Interviewer: The target is coenzyme PQQ synthesis D from Desulfovibrionaceae, possibly a single domain of it: MKLFKKKTKIAAPADRHAALAFVPVIPEGIRQSHETGGCVRLHYAAAPGRLAALVRGAAPVPRTLELDELGTAVWMLIDGRRPVSGIAQALAQRYKLHQSEAELSVSAFLRQLGRRGLIVLREP

The starting design is a 92-residue minibinder: MSEEERRKVKLRIYVKDEPEISGELDGISLEEALEVGERVVKINKSFIKNKPPEEAEFYSPNNLRKVVEYEGEVYLFIFEEFKEYIEELIKQ

Predicted complex (target, then binder):
Amino acid sequence: MKLFKKKTKIAAPADRHAALAFVPVIPEGIRQSHETGGCVRLHYAAAPGRLAALVRGAAPVPRTLELDELGTAVWMLIDGRRPVSGIAQALAQRYKLHQSEAELSVSAFLRQLGRRGLIVLREP
Amino acid sequence: MSEEERRKVKLRIYVKDEPEISGELDGISLEEALEVGERVVKINKSFIKNKPPEEAEFYSPNNLRKVVEYEGEVYLFIFEEFKEYIEELIKQ
Repeated sequence: MKLFKKKTKIAAPADRHAALAFVPVIPEGIRQSHETGGCVRLHYAAAPGRLAALVRGAAPVPRTLELDELGTAVWMLIDGRRPVSGIAQALAQRYKLHQSEAELSVSAFLRQLGRRGLIVLREP
Repeated sequence: MSEEERRKVKLRIYVKDEPEISGELDGISLEEALEVGERVVKINKSFIKNKPPEEAEFYSPNNLRKVVEYEGEVYLFIFEEFKEYIEELIKQ
């Protein structure tokens, strides 16, 4: 039974469900602000594009991530103690989502935040 | 009237240039599992208002869906513009 071991795109999911127990943490020094409507704006640094790197070197470029209502709700639930599953549960209750929809959607969103350095996932 | 067979469905969502979104749904019909998958795609078009143009394309509403039974398990694949990859997976 080698299917899941060799099919990297399909066989990886078992560890993703274990990741629901991980705890997202906001690194020290992350800057945020609130828009007039209460939605959160996050400031991060991105790797420069290839042309910019050739001209300027590899200095990071400042960027702003503007969250909508759902993104803001998830962000405000990140307290460094609550696992991903708990965030998904709270979101599902508040917005009357199916638990599976919330778990899948929150996990994908947190991965987007992690790629930008806005969170890290810690084992429980 | 609509007593659809409830089963365990392994959901796999593939979007070009993004990691797989995957999960397991138990006690669910295939039609309900499709609705969950489509809702997850719609929800993931949200969260971030100012997505870069490259990322905005990843949330196209154009979905491909495939149901596969393999070794007694049911897989539901939802794909956006990823046909060749899916054909290779199904060749198993």

Where do they meet?

Designer: The binder's second helix lies against a helical stretch of the target bearing Glu101, Leu104 and Ser105. The following binder loop forms hydrogen bonds with the target backbone between Thr64 and Asp68 and covers target Leu65, Leu70 and Phe109. All structures here are modelled, and the effects on binding are computed estimates, untested by experiment.

Interviewer: Each design is compared with the parent sequence, meaning the best so far. What does Leu25Glu do in the binder's second strand?

Designer: It is predicted to be deleterious. Leu25 only grazes target Ser100, yet with glutamate the binder has no reliable placement. So faint a contact does not explain the loss.

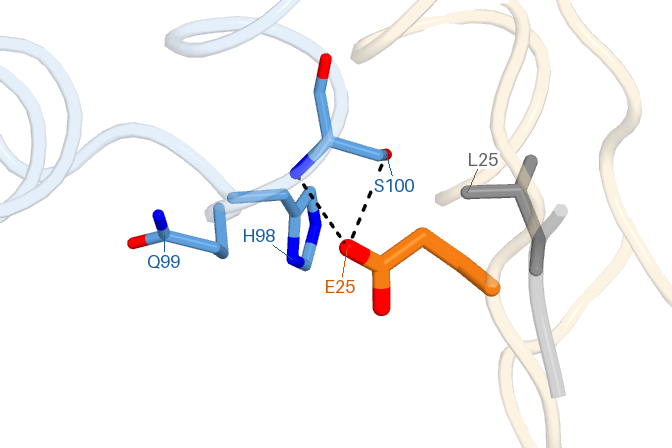
Leu25Glu near target His98, Gln99 and Ser100, with the old side chain gray, the new one orange and target residues blue. Each close-up shows one of several predicted models, with close polar atoms joined by dashes; the text goes by what most predictions agree on, which may be fewer bonds.

Interviewer: And Val36Asn, in the second helix?

Designer: The modelled interaction gets much weaker. Valine rests against target Glu101, whereas asparagine yields no convincing complex. A polar amide may suit this packing poorly, and asparagine is also a poor helix former.

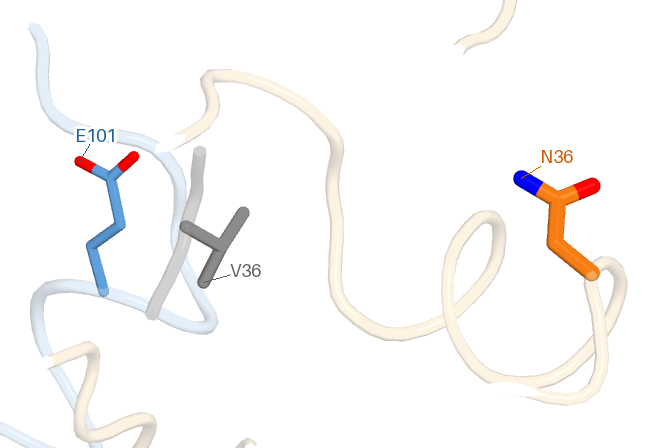
Val36Asn overlaid on the parent pose, beside target Glu101.

Interviewer: What about Asn44Thr, Phe47Trp and Phe77Thr together?

Designer: That is a large predicted loss, and the binding mode becomes uncertain. In the binder's loop, Phe47 nestles against target Leu70, Gly71, Ser105 and Phe109. Helical Asn44 skims the target, while Phe77 in the fourth strand makes no lasting contact. Tryptophan might crowd the site, or the threonines might disturb the fold, but this design cannot separate them.

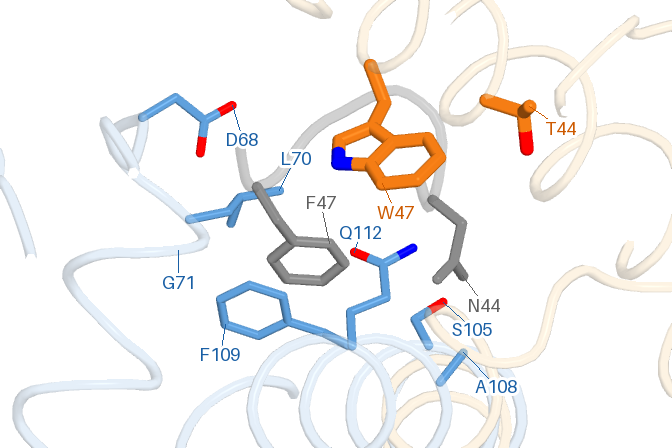
Phe47Trp and Asn44Thr overlaid on the parent pose, near target Leu70, Ser105, Ala108 and Phe109.

Interviewer: How does the loop mutation Phe58His fare?

Designer: It is expected to reduce affinity sharply. Phe58 has no persistent target partner in this parent, and the histidine variant cannot be placed with confidence. The contacts offer no explanation, though a smaller, more polar ring might support the loop less well.

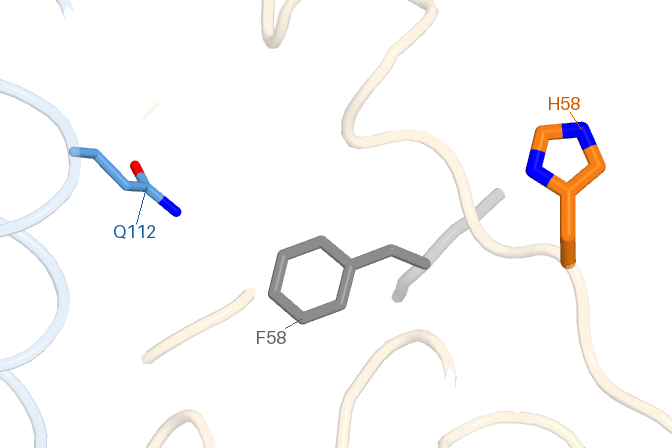
Phe58His overlaid on the parent pose, near target Gln112.

Interviewer: What happens with Glu24Ser, in the second strand?

Designer: It is predicted to be harmful. Glutamate holds no steady contact with the target, so it is unclear why serine leaves the complex poorly defined.

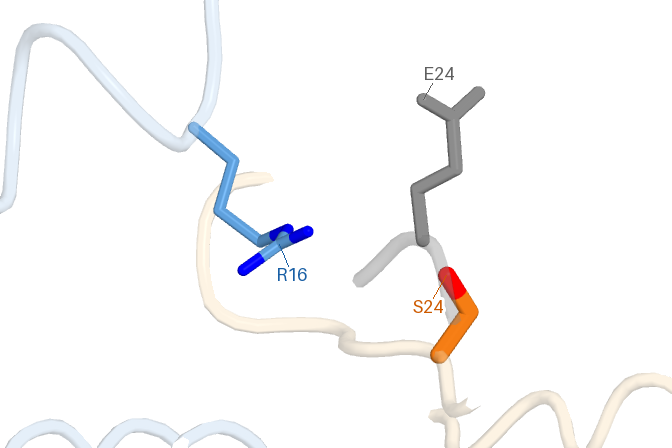
Glu24Ser near target Arg16.

Interviewer: And Arg39Lys, in the second helix?

Designer: It is predicted to be strongly deleterious. Arginine lies against target Glu101, and lysine gives no dependable arrangement. Both are positive, so arginine's reach or its broad guanidinium group may matter beyond charge.

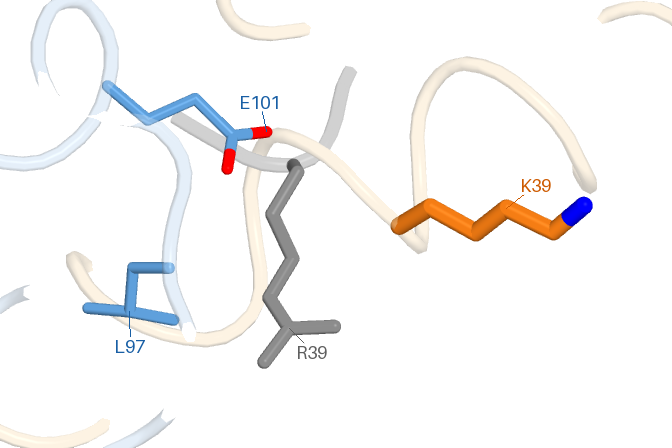
Arg39Lys beside target Leu97 and Glu101.

Interviewer: What comes of combining Glu20Tyr, Asn50Glu and Leu89Arg?

Designer: The combination is predicted to be neutral, so the starting design remains the parent sequence. Loop residue Glu20 hardly reaches target Arg111, while tyrosine meets target Ala108 and hydrogen-bonds to Gln112. However, binder position 50 gives up its hydrogen bonds to the target backbone at Thr64 and Glu66, and position 89 in the third helix leaves target Ile10. The binder shifts, and its Ser46 gains a backbone bond with target Leu70. These gains and losses may cancel.

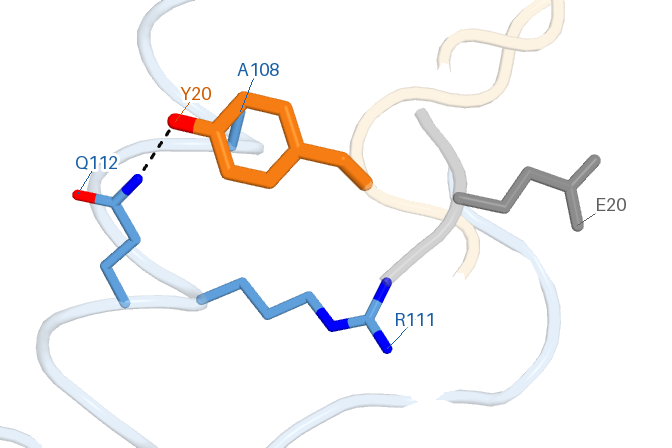
Glu20Tyr near target Ala108, Arg111 and Gln112, with the old binder overlaid on the new pose.

Interviewer: What does Leu11Arg do in the first strand?

Designer: It brings a large predicted loss. Leucine just brushes target Leu104, and with arginine no credible complex emerges. A long, charged side chain may be hard to accommodate in nonpolar surroundings.

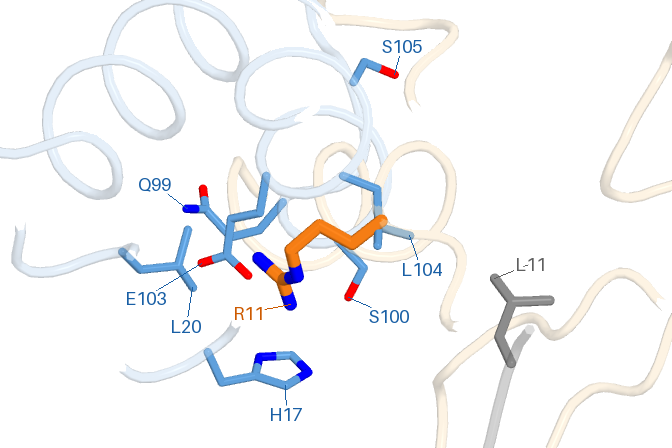
Leu11Arg overlaid on the parent pose, near target Leu20, Ser100, Glu103 and Leu104.

Interviewer: And Ile43Met, in the second helix?

Designer: The modelled interaction gets stronger, and this becomes the parent sequence. Isoleucine touches target Ser105; methionine keeps that contact and also reaches target Leu97 and Glu101. Its longer, flexible chain probably follows this surface better than branched isoleucine. The binder also moves, adding a backbone hydrogen bond between its Glu20 and target Arg111.

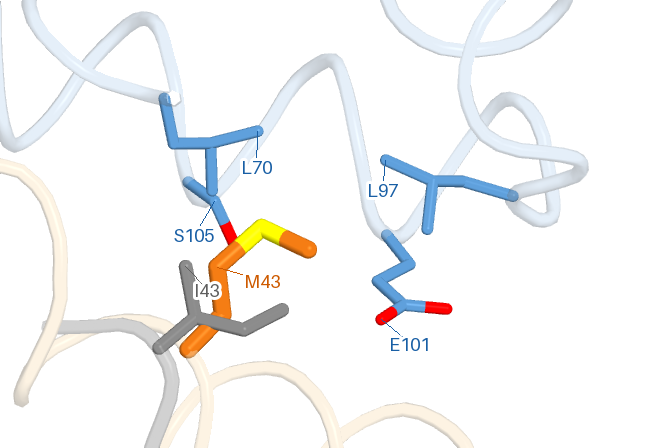
Ile43Met among target Leu70, Leu97, Glu101 and Ser105.

Interviewer: With Met43 carried forward, what does the loop mutation Lys51Val do?

Designer: It is expected to reduce affinity. Lysine's marginal contact with target Gln112 disappears and the binder repositions. Salt bridges form to target Arg63 and Arg116, but binder Met43 leaves target Glu101, and binder Phe47 loses a hydrogen bond to target Asp68. The cost may be indirect, through a change in loop shape.

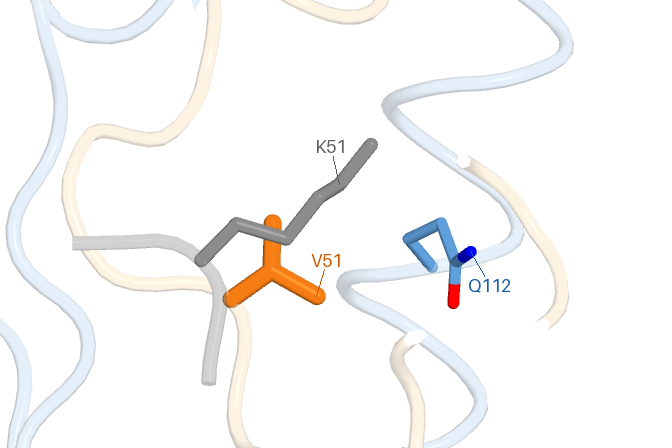
Lys51Val near target Gln112.

Interviewer: How about Asp17Trp, Ile21Leu and Gly23Leu, in the second strand and the loop before it?

Designer: Together they are predicted to be harmful. Binder position 17 makes no lasting contact either way, position 21 trades target Ala108 for Leu104, and Leu23 settles against target Ser100 and Leu104. As the pose changes, binder Arg39 and Met43 both stop packing against target Glu101. New packing may come at the expense of old, though no single mutation can be blamed.

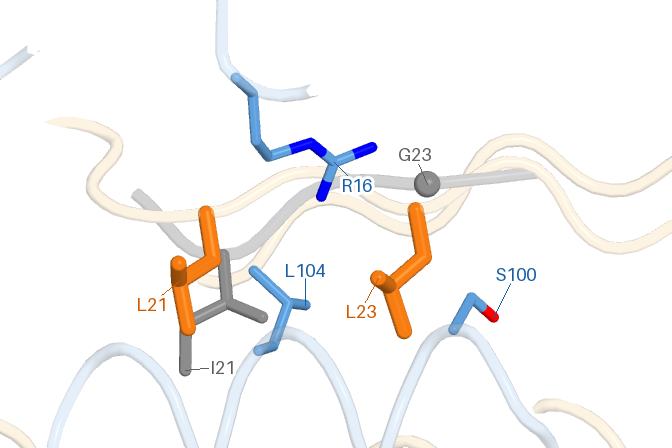
Gly23Leu and Ile21Leu near target Arg16, Ser100 and Leu104, with the old binder overlaid on the new pose.

Interviewer: What does Phe47Trp do alone?

Designer: The modelled interaction gets weaker. In this parent, phenylalanine fits among target Leu70, Gly71, Val74, Ser105 and Phe109 while its backbone bonds to target Asp68. Tryptophan leaves the placement unresolved, suggesting that this largely nonpolar pocket suits the smaller ring.

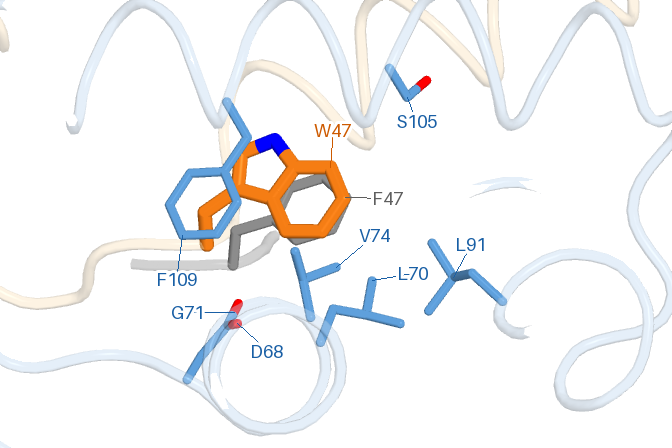
Phe47Trp among target Asp68, Leu70, Val74, Leu91 and Phe109.

Interviewer: And the loop mutation Ile21Tyr?

Designer: It is predicted to be very harmful. Isoleucine sits against target Ala108, while tyrosine produces no trustworthy pose. There may be too little room against the target helix for a long, rigid ring.

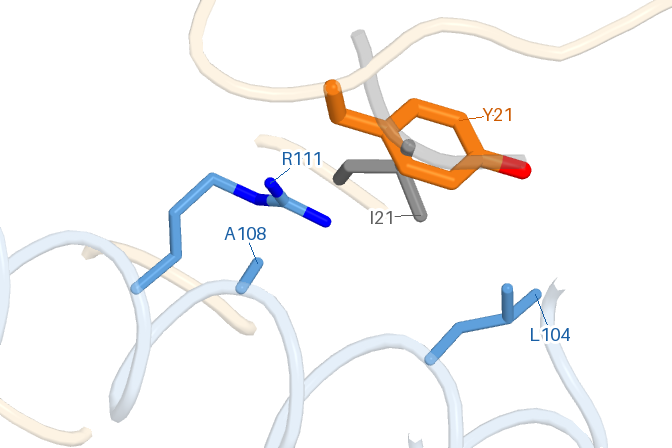
Ile21Tyr near target Leu104, Ala108 and Arg111.

Interviewer: What happens with Glu4Ser, Phe58Tyr and Lys66Tyr?

Designer: They are expected to enhance affinity greatly, and all three enter the parent sequence. Binder Phe58, which by now contacts target Phe4, becomes a tyrosine that lies against target Gln112 and hydrogen-bonds to it. A hydroxyl is a natural partner for that amide. The binder shifts, bringing its Ile13 onto target Leu104 and its Glu18 into a salt bridge with target Arg111, while shedding some packing on target Glu101. Binder positions 4 and 66, in the first helix and third strand, have no stable target contact before or after. Tyr58 is a plausible contributor, but its effect is not isolated.

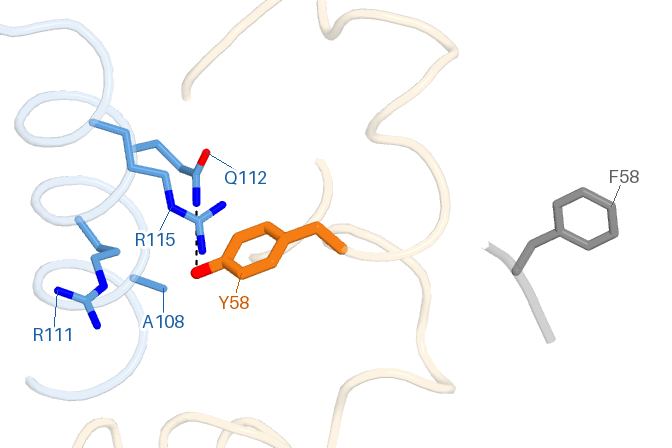
Phe58Tyr near target Ala108, Arg111, Gln112 and Arg115, with the old binder overlaid on the new pose.

Interviewer: On that parent, what does Asn50Pro do?

Designer: It is predicted to be highly deleterious. This loop asparagine hydrogen-bonds to the target backbone at Thr64 and Glu66. Proline loses those bonds, the binder moves, and its Glu18 parts from target Arg111. The neutral design containing Asn50Glu also lost the bonds, so either its other mutations compensated or proline adds a penalty by constraining the loop.

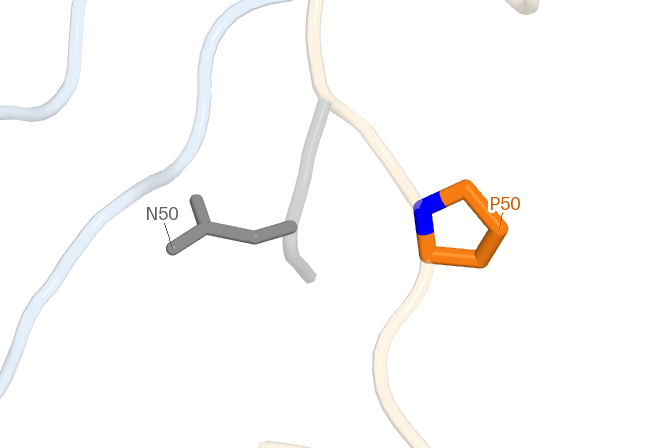
Asn50Pro with the old binder overlaid on the new pose and no target residue close enough to draw.

Interviewer: And Arg12Gln, in the first strand?

Designer: It is predicted to be harmless, and the parent sequence stays. Arginine leans on target Pro13, whereas glutamine only skims target Ile10 and Ala12. A new salt bridge between binder Glu69 and target Lys9 may make up the difference.

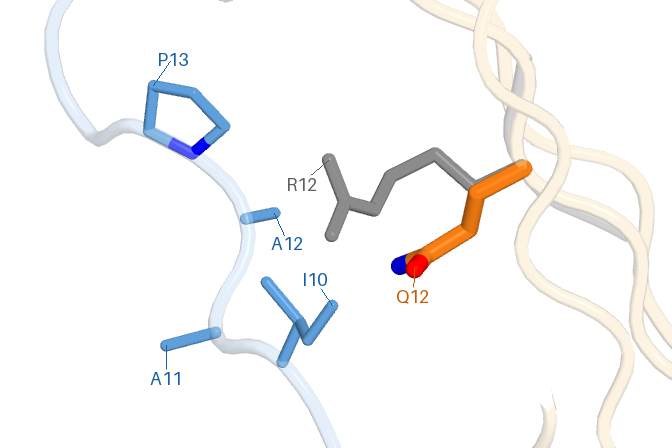
Arg12Gln beside target Ile10, Ala11, Ala12 and Pro13.

Interviewer: What about Val40Phe, Glu55Arg and Glu84Asp together?

Designer: The predicted loss is large, with no well-defined complex. In the parent, Val40 in the second helix touches target Leu104, loop residue Glu55 pairs with target Arg116, and Glu84 in the third helix pairs with target Lys2. Crowding, charge repulsion and shorter reach, respectively, could each contribute.

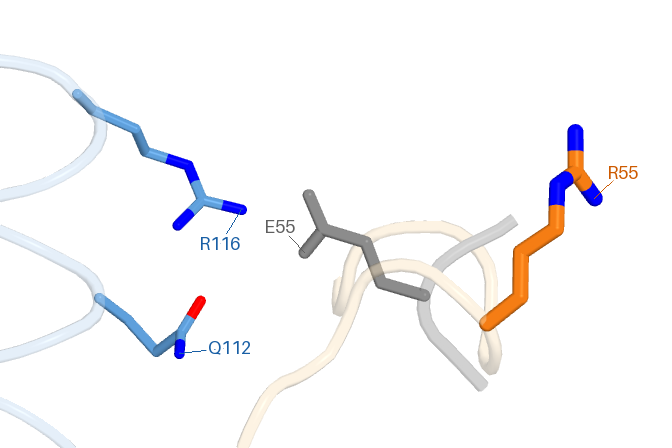
Glu55Arg overlaid on the parent pose, near target Gln112 and Arg116.

Interviewer: How does the loop mutation Glu18Asp fare?

Designer: It is predicted to be neutral and is not carried forward. The shorter aspartate keeps the salt bridge to target Arg111 but no longer packs against it. Elsewhere, binder Ser22 loses its hydrogen bonds to target Arg16, and binder Ile21 replaces Val40 against target Leu104. Charge may matter more than length here.

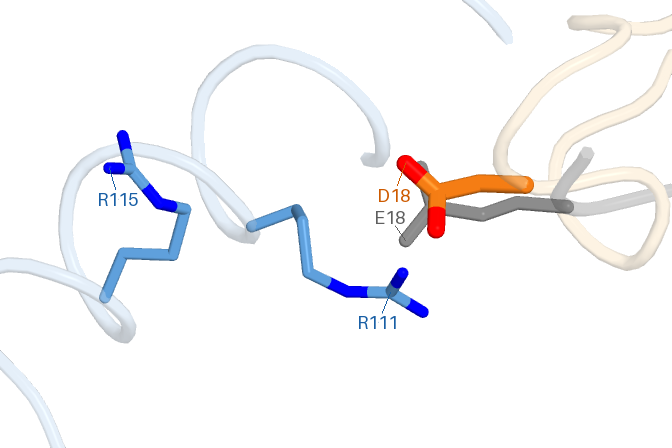
Glu18Asp near target Arg111 and Arg115.

Interviewer: And Val74Ala, in the fourth strand?

Designer: The modelled interaction is essentially unchanged, so valine stays. Its packing against target Thr8 gives way to a backbone hydrogen bond with the same residue, perhaps an even trade.

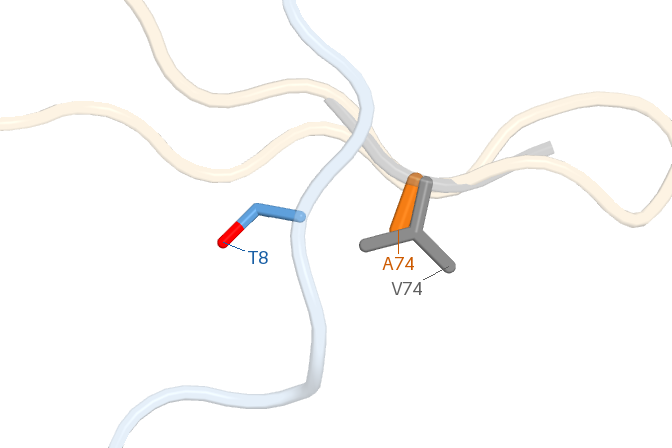
Val74Ala beside target Thr8.

Interviewer: Which design is best overall?

Designer: The one carrying Glu4Ser, Ile43Met, Phe58Tyr and Lys66Tyr, a large predicted gain over the start with a confidently modelled interface. Its sequence is: MSESERRKVKLRIYVKDEPEISGELDGISLEEALEVGERVVKMNKSFIKNKPPEEAEYYSPNNLRYVVEYEGEVYLFIFEEFKEYIEELIKQ

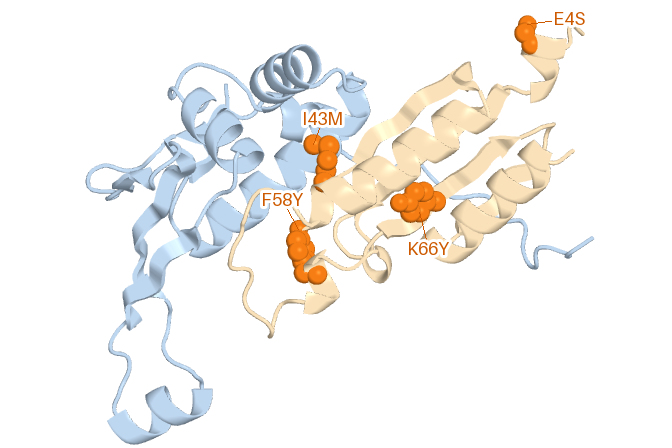
The whole final complex, with the target pale blue, the binder pale orange and side chains that differ from the start as orange spheres.

Interviewer: So what does this target want from a binder?

Designer: The predictions favor closely fitting nonpolar side chains at the center: phenylalanine at binder position 47 for the pocket around target Leu70 and Phe109, methionine at 43 reaching target Leu97, and isoleucine at 21 against target Ala108. Beside target Glu101, they favor valine at 36 and arginine at 39.

Around that center, the best model has polar partners: binder Asn50 for the target's strand backbone, Tyr58 for target Gln112, and acidic residues at 18 and 55 for target Arg111 and Arg116. The case for Tyr58 and Glu55 is less certain, resting on contacts and combined mutations.

The predictions disfavor bulkier rings at binder positions 21 and 47, proline at 50, histidine at 58, asparagine at 36 and lysine at 39. They also argue against putting charges in place of binder Leu11 and Leu25, however little those leucines touch the target.